User: The target is a YDG domain-containing protein from Aquitalea sp. ASV15, possibly just one domain of it: GGSATLASAHAGSRALSGFNSLTLSDSDYTLTGATGSMTVNPLAVTLTGSQTYNGTNVAQGSNLTVSNQIEGDSVTVGGSATLASAHAGNRALSGFNSLTLSDSDYTLTGASGSMTVNPLAVTLTGSQTYNGTTTA

The starting design is an 89-residue minibinder: STETERDGNHFRKRMEILGRLFELMMELAESVPEDKRQRFIAWAERQMRILIEIFDARLEAGLPTDSATVDQHVENHGQAMQAQANKMQ

Predicted structure:
């Protein structure tokens, strides 16, 4: 039982460096001189963000944040993802193949996400002959 | 008949996601030092809200939301919660 210490917390195959918190149930064995390793898997990202409707199903990576980013990490998203719909609303990300992540402790394998697509503000113009009302 | 059944199934899936993650959040919060516990809970609750928003968007888009997909999302977010709790030691 107990726990061991990793030589590095980063993703990858990592050596164990501290065994003081472990216990053995069989006195015929000892932790003195013990070695070991374990695999530290990268964290699948959850992506959220927003952009203004532009008629495309392309979500710009620069508008996306890794929302499940662990405190103290600084992970940026580049490239682009695919939106399930171009229309305004909260839209699922349906494709992640063209994104990049700045930190290998995070992975796009198993990624999920959504984007708020904000409506595009329109500019209205018009004219009318004075009619004595405020109605247009 | 299937529309009402589908709405009920979607509600149950949302409640399953929230329930599983809430139980994990509370378990992990016990391992976080008392002076950091509220911050951990706030972080974790935000993750749960985001996951539900993503699940709802996936349902609207016709993307997979079956039991295997739910299990994957819960596992991924559970791993994130564990990593966050570890960082706050």
């Amino acid at each position: 039982g107990g726990s061991a210490t990793l030589a590095s917390a980063h993703a990858g195959s990592r050596a164990l460096s501290g065994f003081n918190s472990l216990t053995l149930s069989d006195s015929d064995y000892t932790l003195t001189g013990a070695t070991g390793s374990m695999t530290v898997n990268p964290l699948a990202v959850t992506l959220t963000g927003s952009q203004t409707y532009n008629g495309t199903n392309v979500a710009q990576g620069s508008n996306l944040t890794v929302s499940n980013q662990i405190e103290g990490d600084s992970v940026t998203v580049g490239g682009s993802a695919t939106l399930a719909s171009a229309h305004a609303g909260n839209r699922a990300l349906s494709g992640f193949n063209s994104l990049t992540l700045s930190d290998s402790d995070y992975t796009l394998t198993g990624a999920s996400g959504s984007m708020t697509v904000n409506p595009l503000a329109v500019t209205l113009t018009g004219s009318q002959t004075y009619n004595g009302t405020t109605t247009a | 008949s299937t529309e009402t059944e589908r709405d009920g199934n979607h509600f149950r899936k949302r409640m399953e996601i929230l329930g599983r993650l809430f139980e994990l959040m509370m378990e992990l919060a016990e391992s976080v030092p008392e002076d950091k516990r509220q911050r951990f809970i706030a972080w974790a609750e935000r993750q749960m809200r985001i996951l539900i928003e993503i699940f709802d968007a996936r349902l609207e888009a016709g993307l997979p939301t079956d039991s295997a997909t739910v299990d994957q999302h819960v596992e991924n977010h559970g791993q994130a919660m564990q990593a966050q709790a570890n960082k706050m030691q």

Where does it sit?

Expert: Its second and third helices lie against target strands and loops, including Asn41 to Thr48, Ser67 to Asp73, Asn90 to Ser94 and Gly110 to Ser114. All structures and effects of sequence changes here are inferred from computational predictions, not measured.

User: The starting design is the current lead. In binder helix 3, Ala80 grazes target Leu43, Asn68 and Ile70, and Gln84 hydrogen-bonds to the backbone of target Glu71. What is the expected effect of A80E with Q84R?

Expert: They are expected to diminish binding greatly. No reliable pose emerges. Glutamate may be too large and charged for that partly nonpolar spot, but either change could be responsible.

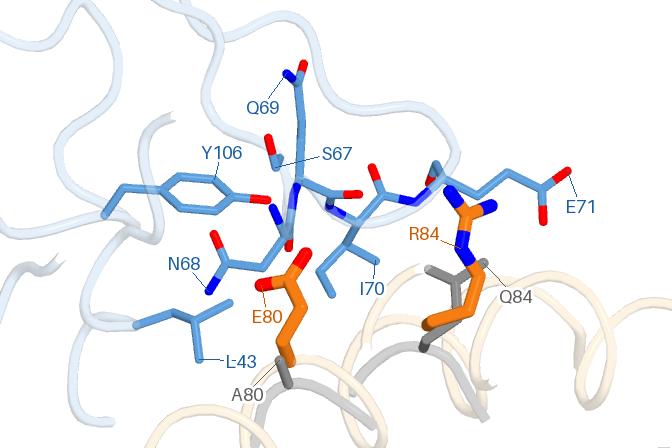
A80E and Q84R overlaid on the earlier pose near target Leu43, Ile70 and Glu71, with old side chains gray, new ones orange and target residues blue. Only one of the repeated predictions is pictured each time, with dashes for its possible hydrogen bonds; a bond that most other predictions lack is treated as absent in the text.

User: Binder Ala61 in helix 2 brushes target Ala84 and Ala92, while Gln72 in helix 3 has no steady contact. Is A61I with Q72S predicted to strengthen or weaken binding?

Expert: It is predicted to weaken it. Ile61 rests against target Ala84, but binder Leu63 leaves target Ser94 and binder Asn76 loses its hydrogen bond to target Gly110. The added bulk may shift the binder.

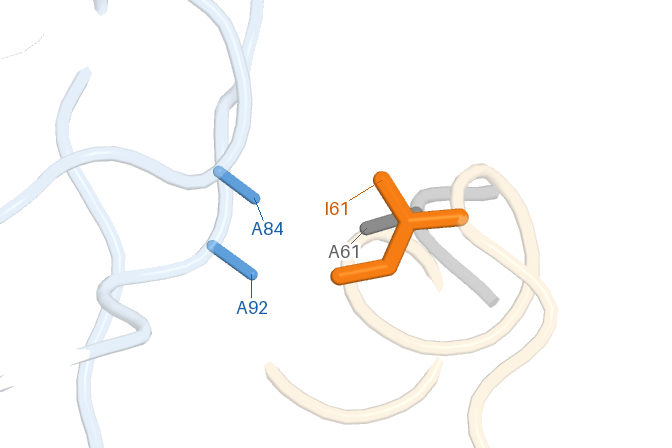
A61I beside target Ala84 and Ala92.

User: E60S removes helix 2's salt bridge to target Arg91, and A80L enlarges the alanine near target Leu43. Is this design worse than the current lead?

Expert: Yes, it is predicted to be far worse. It cannot be placed with confidence. Crowding at binder position 80 would fit both replacements, though neither came alone.

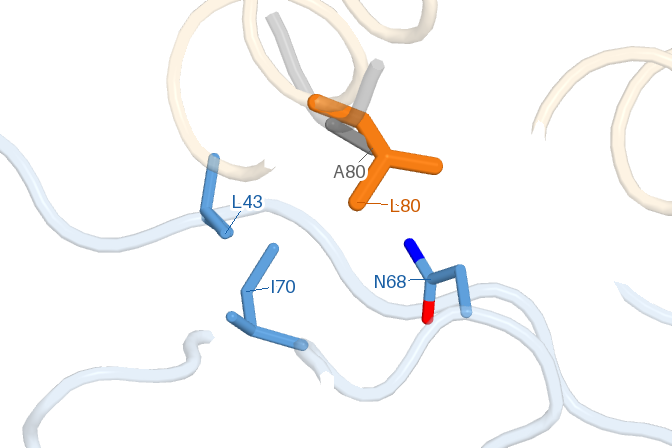
A80L among target Leu43, Asn68 and Ile70.

User: Binder Gln47 in helix 2 hydrogen-bonds to target Ser67's backbone and touches target Asn68; Ala83 in helix 3 meets target Ile70. Does a design with Q47F and A83N bind less well?

Expert: Yes, far less well in the prediction. Its pose is uncertain. Phenylalanine's side chain cannot keep that hydrogen bond, and polar asparagine may suit an isoleucine neighbor poorly.

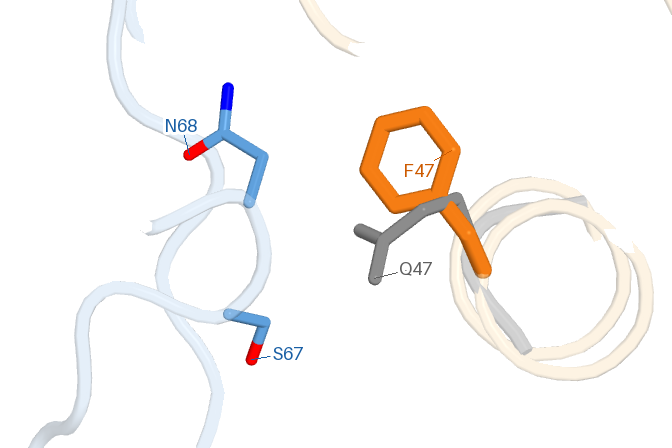
Q47F overlaid on the earlier pose beside target Ser67 and Asn68.

User: Binder Arg58 in helix 2 skims target Ala92, and Lys87 in helix 3 lies against target Ile70. How would the binder fare with R58S and K87R?

Expert: Likely better, so this becomes the current lead. Ser58 still only skims, while Arg87 lies across target Ile70 and Glu71, hydrogen-bonds to the latter's backbone and forms a salt bridge with target Asp73. Binder Gln79 also engages target Asn41 and Leu43, although binder Glu53 loses a backbone hydrogen bond to target Asn90. Arginine's broad, positive tip plausibly suits this acidic loop, but its effect is not isolated.

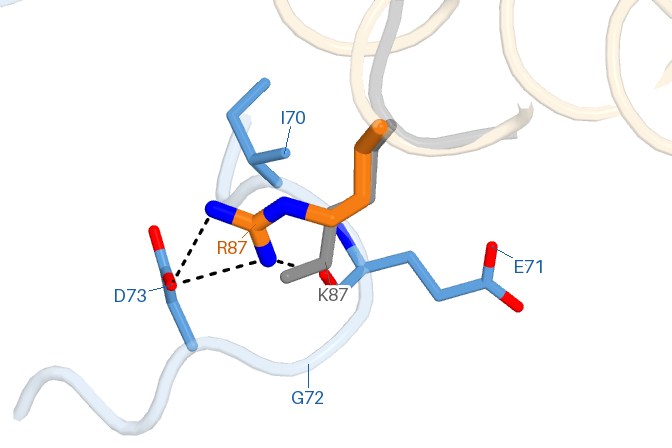
K87R beside target Ile70, Glu71 and Asp73.

User: Binder Asp7 in helix 1 has no steady contact, and Met88 in helix 3 grazes target Glu71. If built, would D7N with M88L beat the current lead?

Expert: Probably not; they are predicted to be even. Neither new side chain adds a contact, though binder Gln84 gains a hydrogen bond to target Glu71. Ties leave the current lead unchanged.

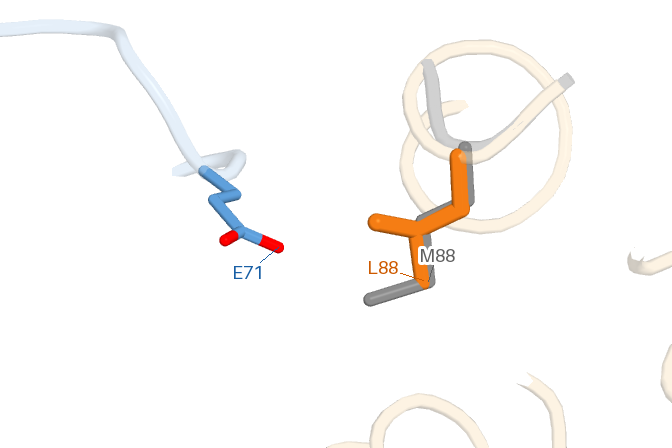
M88L near target Glu71.

User: Q47E alters the glutamine bonded to target Ser67, and I54L the helix 2 isoleucine against target Ser112 and Gly113. What effect is expected?

Expert: Binding is expected to diminish. Leu54 keeps the same neighbors. Glu47 still touches target Asn68 but cannot donate the hydrogen bond to target Ser67, which binder Arg46 now supplies. Either the new charge or leucine's different branching could be the cost.

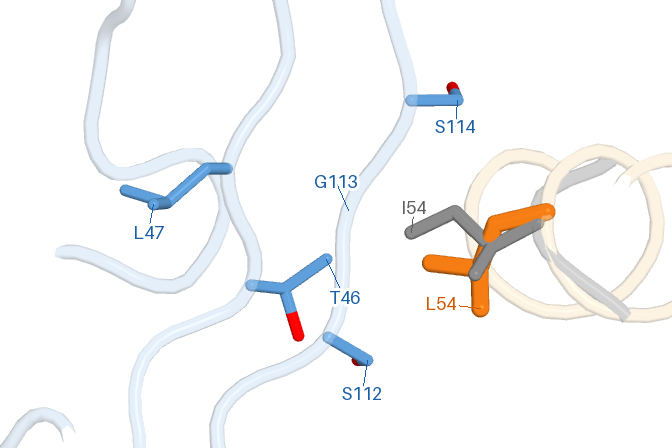
I54L against target Ser112 and Gly113.

User: Binder Arg39 in helix 2 forms a salt bridge with target Glu71, and Ala61 brushes target Ala84. Would R39H with A61V strengthen or weaken binding?

Expert: Neither; predicted binding stays about the same. His39 hydrogen-bonds to target Glu71, and Val61 meets target Ala84. The salt bridge appears replaceable.

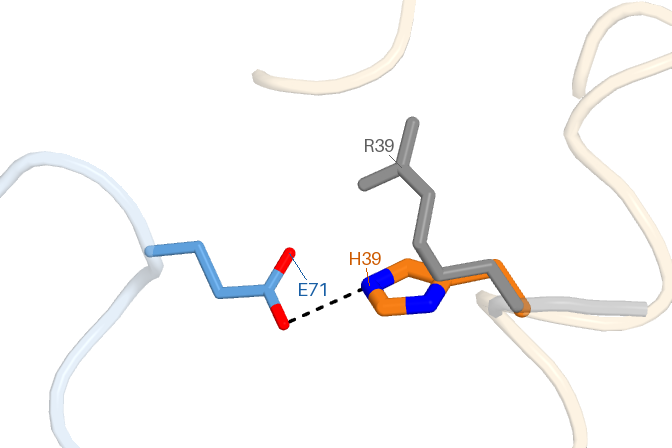
R39H beside target Glu71.

User: Binder Trp43 in helix 2 covers target Asn68 and Ile70. Gln79 in helix 3 bonds to the target backbone at Asn41 and Pro42 and touches target Leu43. Is W43Q with Q79K worse?

Expert: No, it is computed to be equivalent. Gln43 hardly reaches target Glu71, and Lys79 only grazes target Leu43. The contacts do not explain why these losses cost so little.

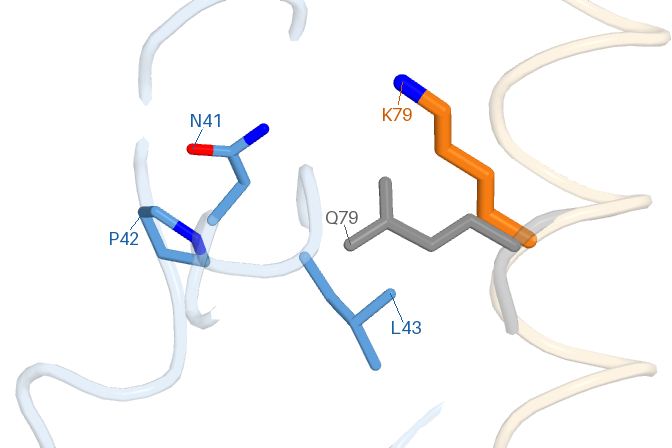
Q79K near target Asn41, Pro42 and Leu43.

User: R39S removes the salt bridge to target Glu71, and M88F replaces the methionine grazing it. Does this design bind less well?

Expert: No, just as well, by prediction. Ser39 has no steady contact, while Phe88 leans on target Glu71. Either the ring compensates or the bridge contributes little.

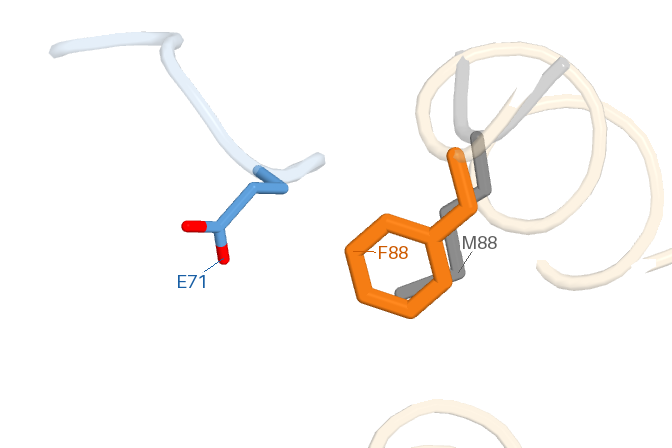
M88F beside target Glu71.

User: Binder Leu59 in helix 2 has no steady contact, and His77 in helix 3 rests on target Thr46. How would L59F with H77T fare?

Expert: Likely better, and both changes join the current lead. Neither new residue steadily touches the target, and binder Glu60 loses its salt bridge to target Arg91, so the contacts leave the gain unexplained. Altered packing within the binder is one possibility.

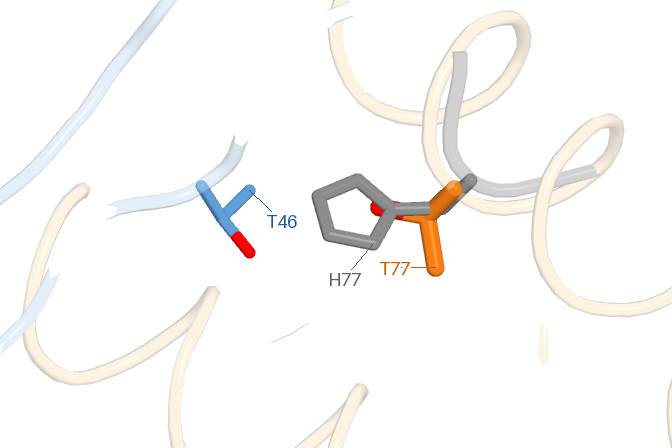
H77T near target Thr46.

User: Binder Ser58 skims target Ala92, and His73 in helix 3 just reaches target Ser112. Would a design built with S58M and H73Y beat the current lead?

Expert: Probably not; they are modelled as even. Tyr73 settles against target Ser112 without evident benefit, and Met58 stays marginal.

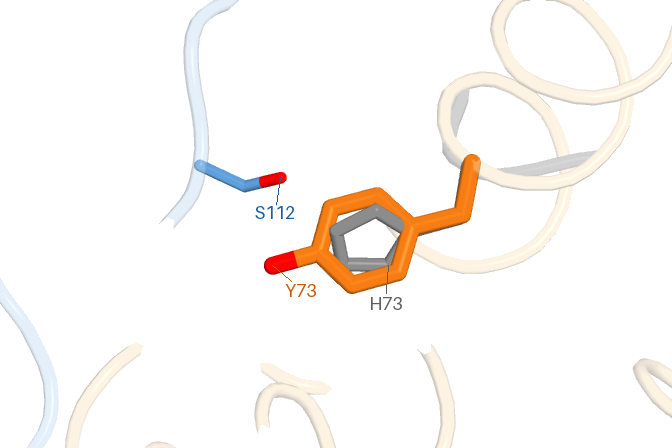
H73Y beside target Ser112.

User: What is expected from pairing S58M, near target Ala92, with G8E, at a helix 1 position without steady contact?

Expert: Essentially no effect on binding is expected. Glu8 finds no partner and Met58 again only skims the target, suggesting that both positions are peripheral.

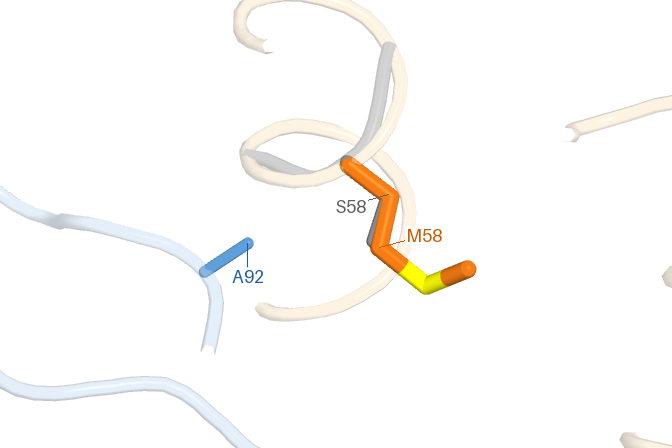
S58M near target Ala92.

User: Q47E again replaces the glutamine bonded to target Ser67, now with S58T beside target Ala92. Is binding predicted to strengthen or weaken?

Expert: Neither; the prediction stays about level. Glu47 loses the hydrogen bond but still touches target Asn68, and Thr58 remains marginal. This points toward I54L in the earlier pairing, although the current lead has since changed.

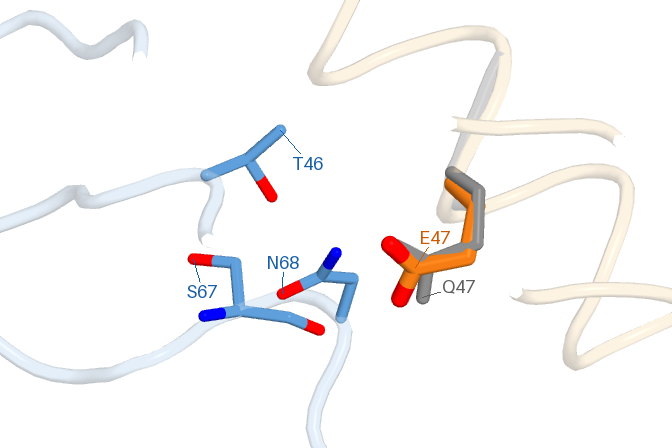
Q47E near target Thr46, Ser67 and Asn68.

User: Binder Glu53 in helix 2 now just grazes target Asn90, and Gln84 bonds to target Glu71's backbone. Is E53D with Q84E worse?

Expert: Yes, it is predicted to be much worse. Asp53 still only grazes. Glu84 keeps the backbone bond and presses against target Ile70 and Glu71, bringing negative charges close together. Repulsion is the likely cause.

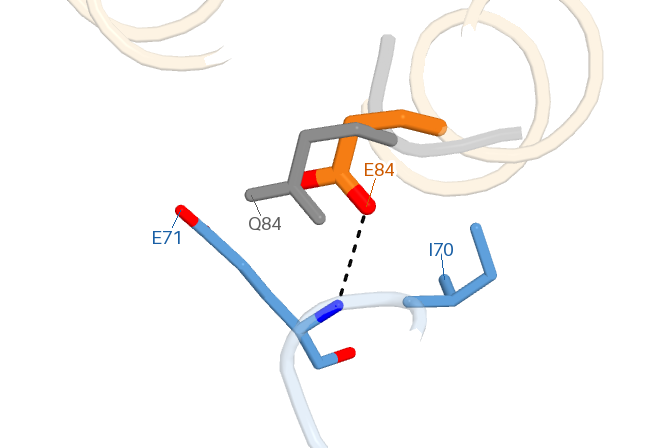
Q84E beside target Ile70 and Glu71.

User: R39H replaces the arginine paired with target Glu71, and W43Y the tryptophan over target Asn68 and Ile70. Does this design bind less well?

Expert: Yes, less well, as modelled. His39 hydrogen-bonds to target Glu71. Tyr43 bonds to target Asn68's backbone but leaves target Ile70, and binder Arg87 loses its packing against target Glu71. Earlier designs tolerated R39H and the loss of tryptophan, so tyrosine itself, or this combination, may unsettle the fit.

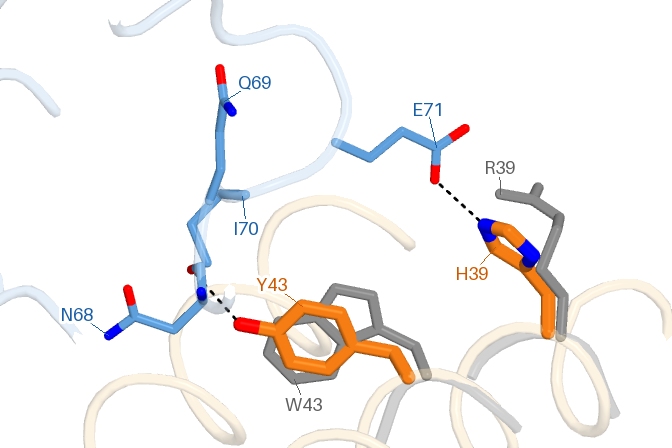
W43Y and R39H along target Asn68 to Glu71.

User: Binder Leu63, in a loop, touches target Ser94, and Arg87 engages target Ile70, Glu71 and Asp73. How would L63W with R87D fare?

Expert: Likely far worse than the current lead. No dependable pose is found. Aspartate probably repels the acidic loop, though tryptophan's bulk could also interfere.

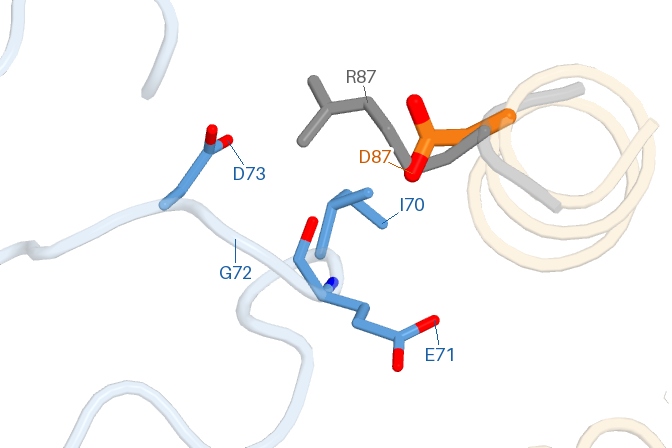
R87D overlaid on the earlier pose near target Ile70, Glu71 and Asp73.

User: E53D shortens the glutamate grazing target Asn90, and A57G trims the helix 2 alanine resting on target Ala92. If built, would this beat the current lead?

Expert: Probably not; a tie is predicted. Both new residues make only faint contact. Tolerance of E53D here strengthens the case that Q84E caused the earlier large drop.

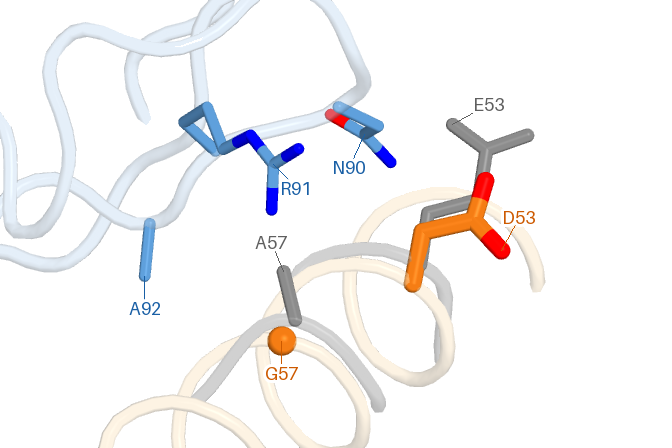
A57G and E53D near target Asn90, Arg91 and Ala92.

User: E53K reverses the charge near target Asn90, and R87A removes the arginine bridging to target Asp73. What is the expected effect?

Expert: Binding is expected to diminish sharply. The binder has no convincing placement. Alanine cannot reproduce arginine's hold on the loop, which may explain the drop, though Lys53 could contribute.

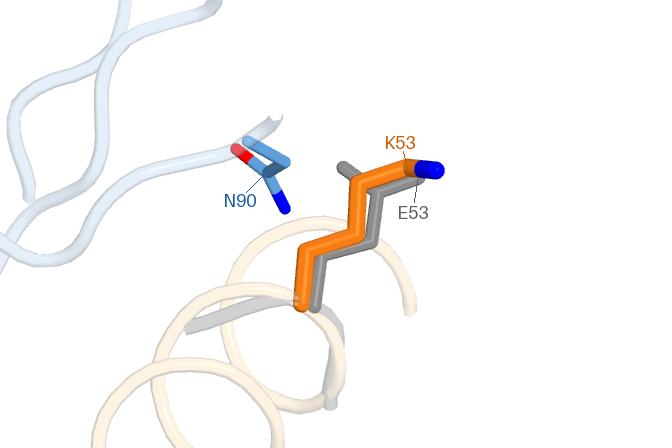
E53K overlaid on the earlier pose beside target Asn90.

User: Which design comes out best overall?

Expert: The one carrying R58S, L59F, H77T and K87R, which has a confidently modelled interface and is predicted to bind better than the start: STETERDGNHFRKRMEILGRLFELMMELAESVPEDKRQRFIAWAERQMRILIEIFDASFEAGLPTDSATVDQHVENTGQAMQAQANRMQ

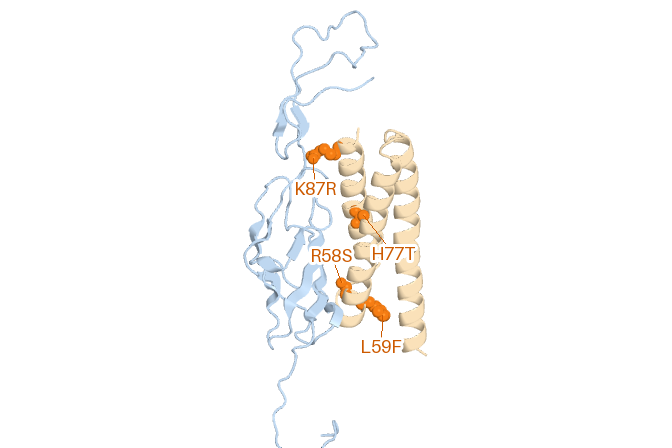
The whole final complex, with the target pale blue, the binder pale orange and side chains that differ from the start as orange spheres.

User: What does this target want from a binder?

Expert: The predictions favor a close match to its acidic loop from Ile70 to Asp73: arginine at binder position 87 for packing, hydrogen bonding and a salt bridge, and neutral glutamine at 84 for the backbone. They also favor keeping small alanines at binder positions 80 and 83 against target Leu43 and Ile70, and isoleucine at 54 against target Ser112 and Gly113. Binder Leu63 and Asn76 extend the interface to target Ser94 and Gly110.

Binder Phe59 and Thr77 are favored as a pair, for unclear reasons, while binder positions 39, 58 and 88 accept varied side chains. The predictions argue against negative charge at binder positions 84 or 87, removing Arg87, and enlarging Ala80, and more tentatively against Tyr43, Phe47 and Ile61 in the binder. Because every change came paired with another, these single-position preferences remain inferences.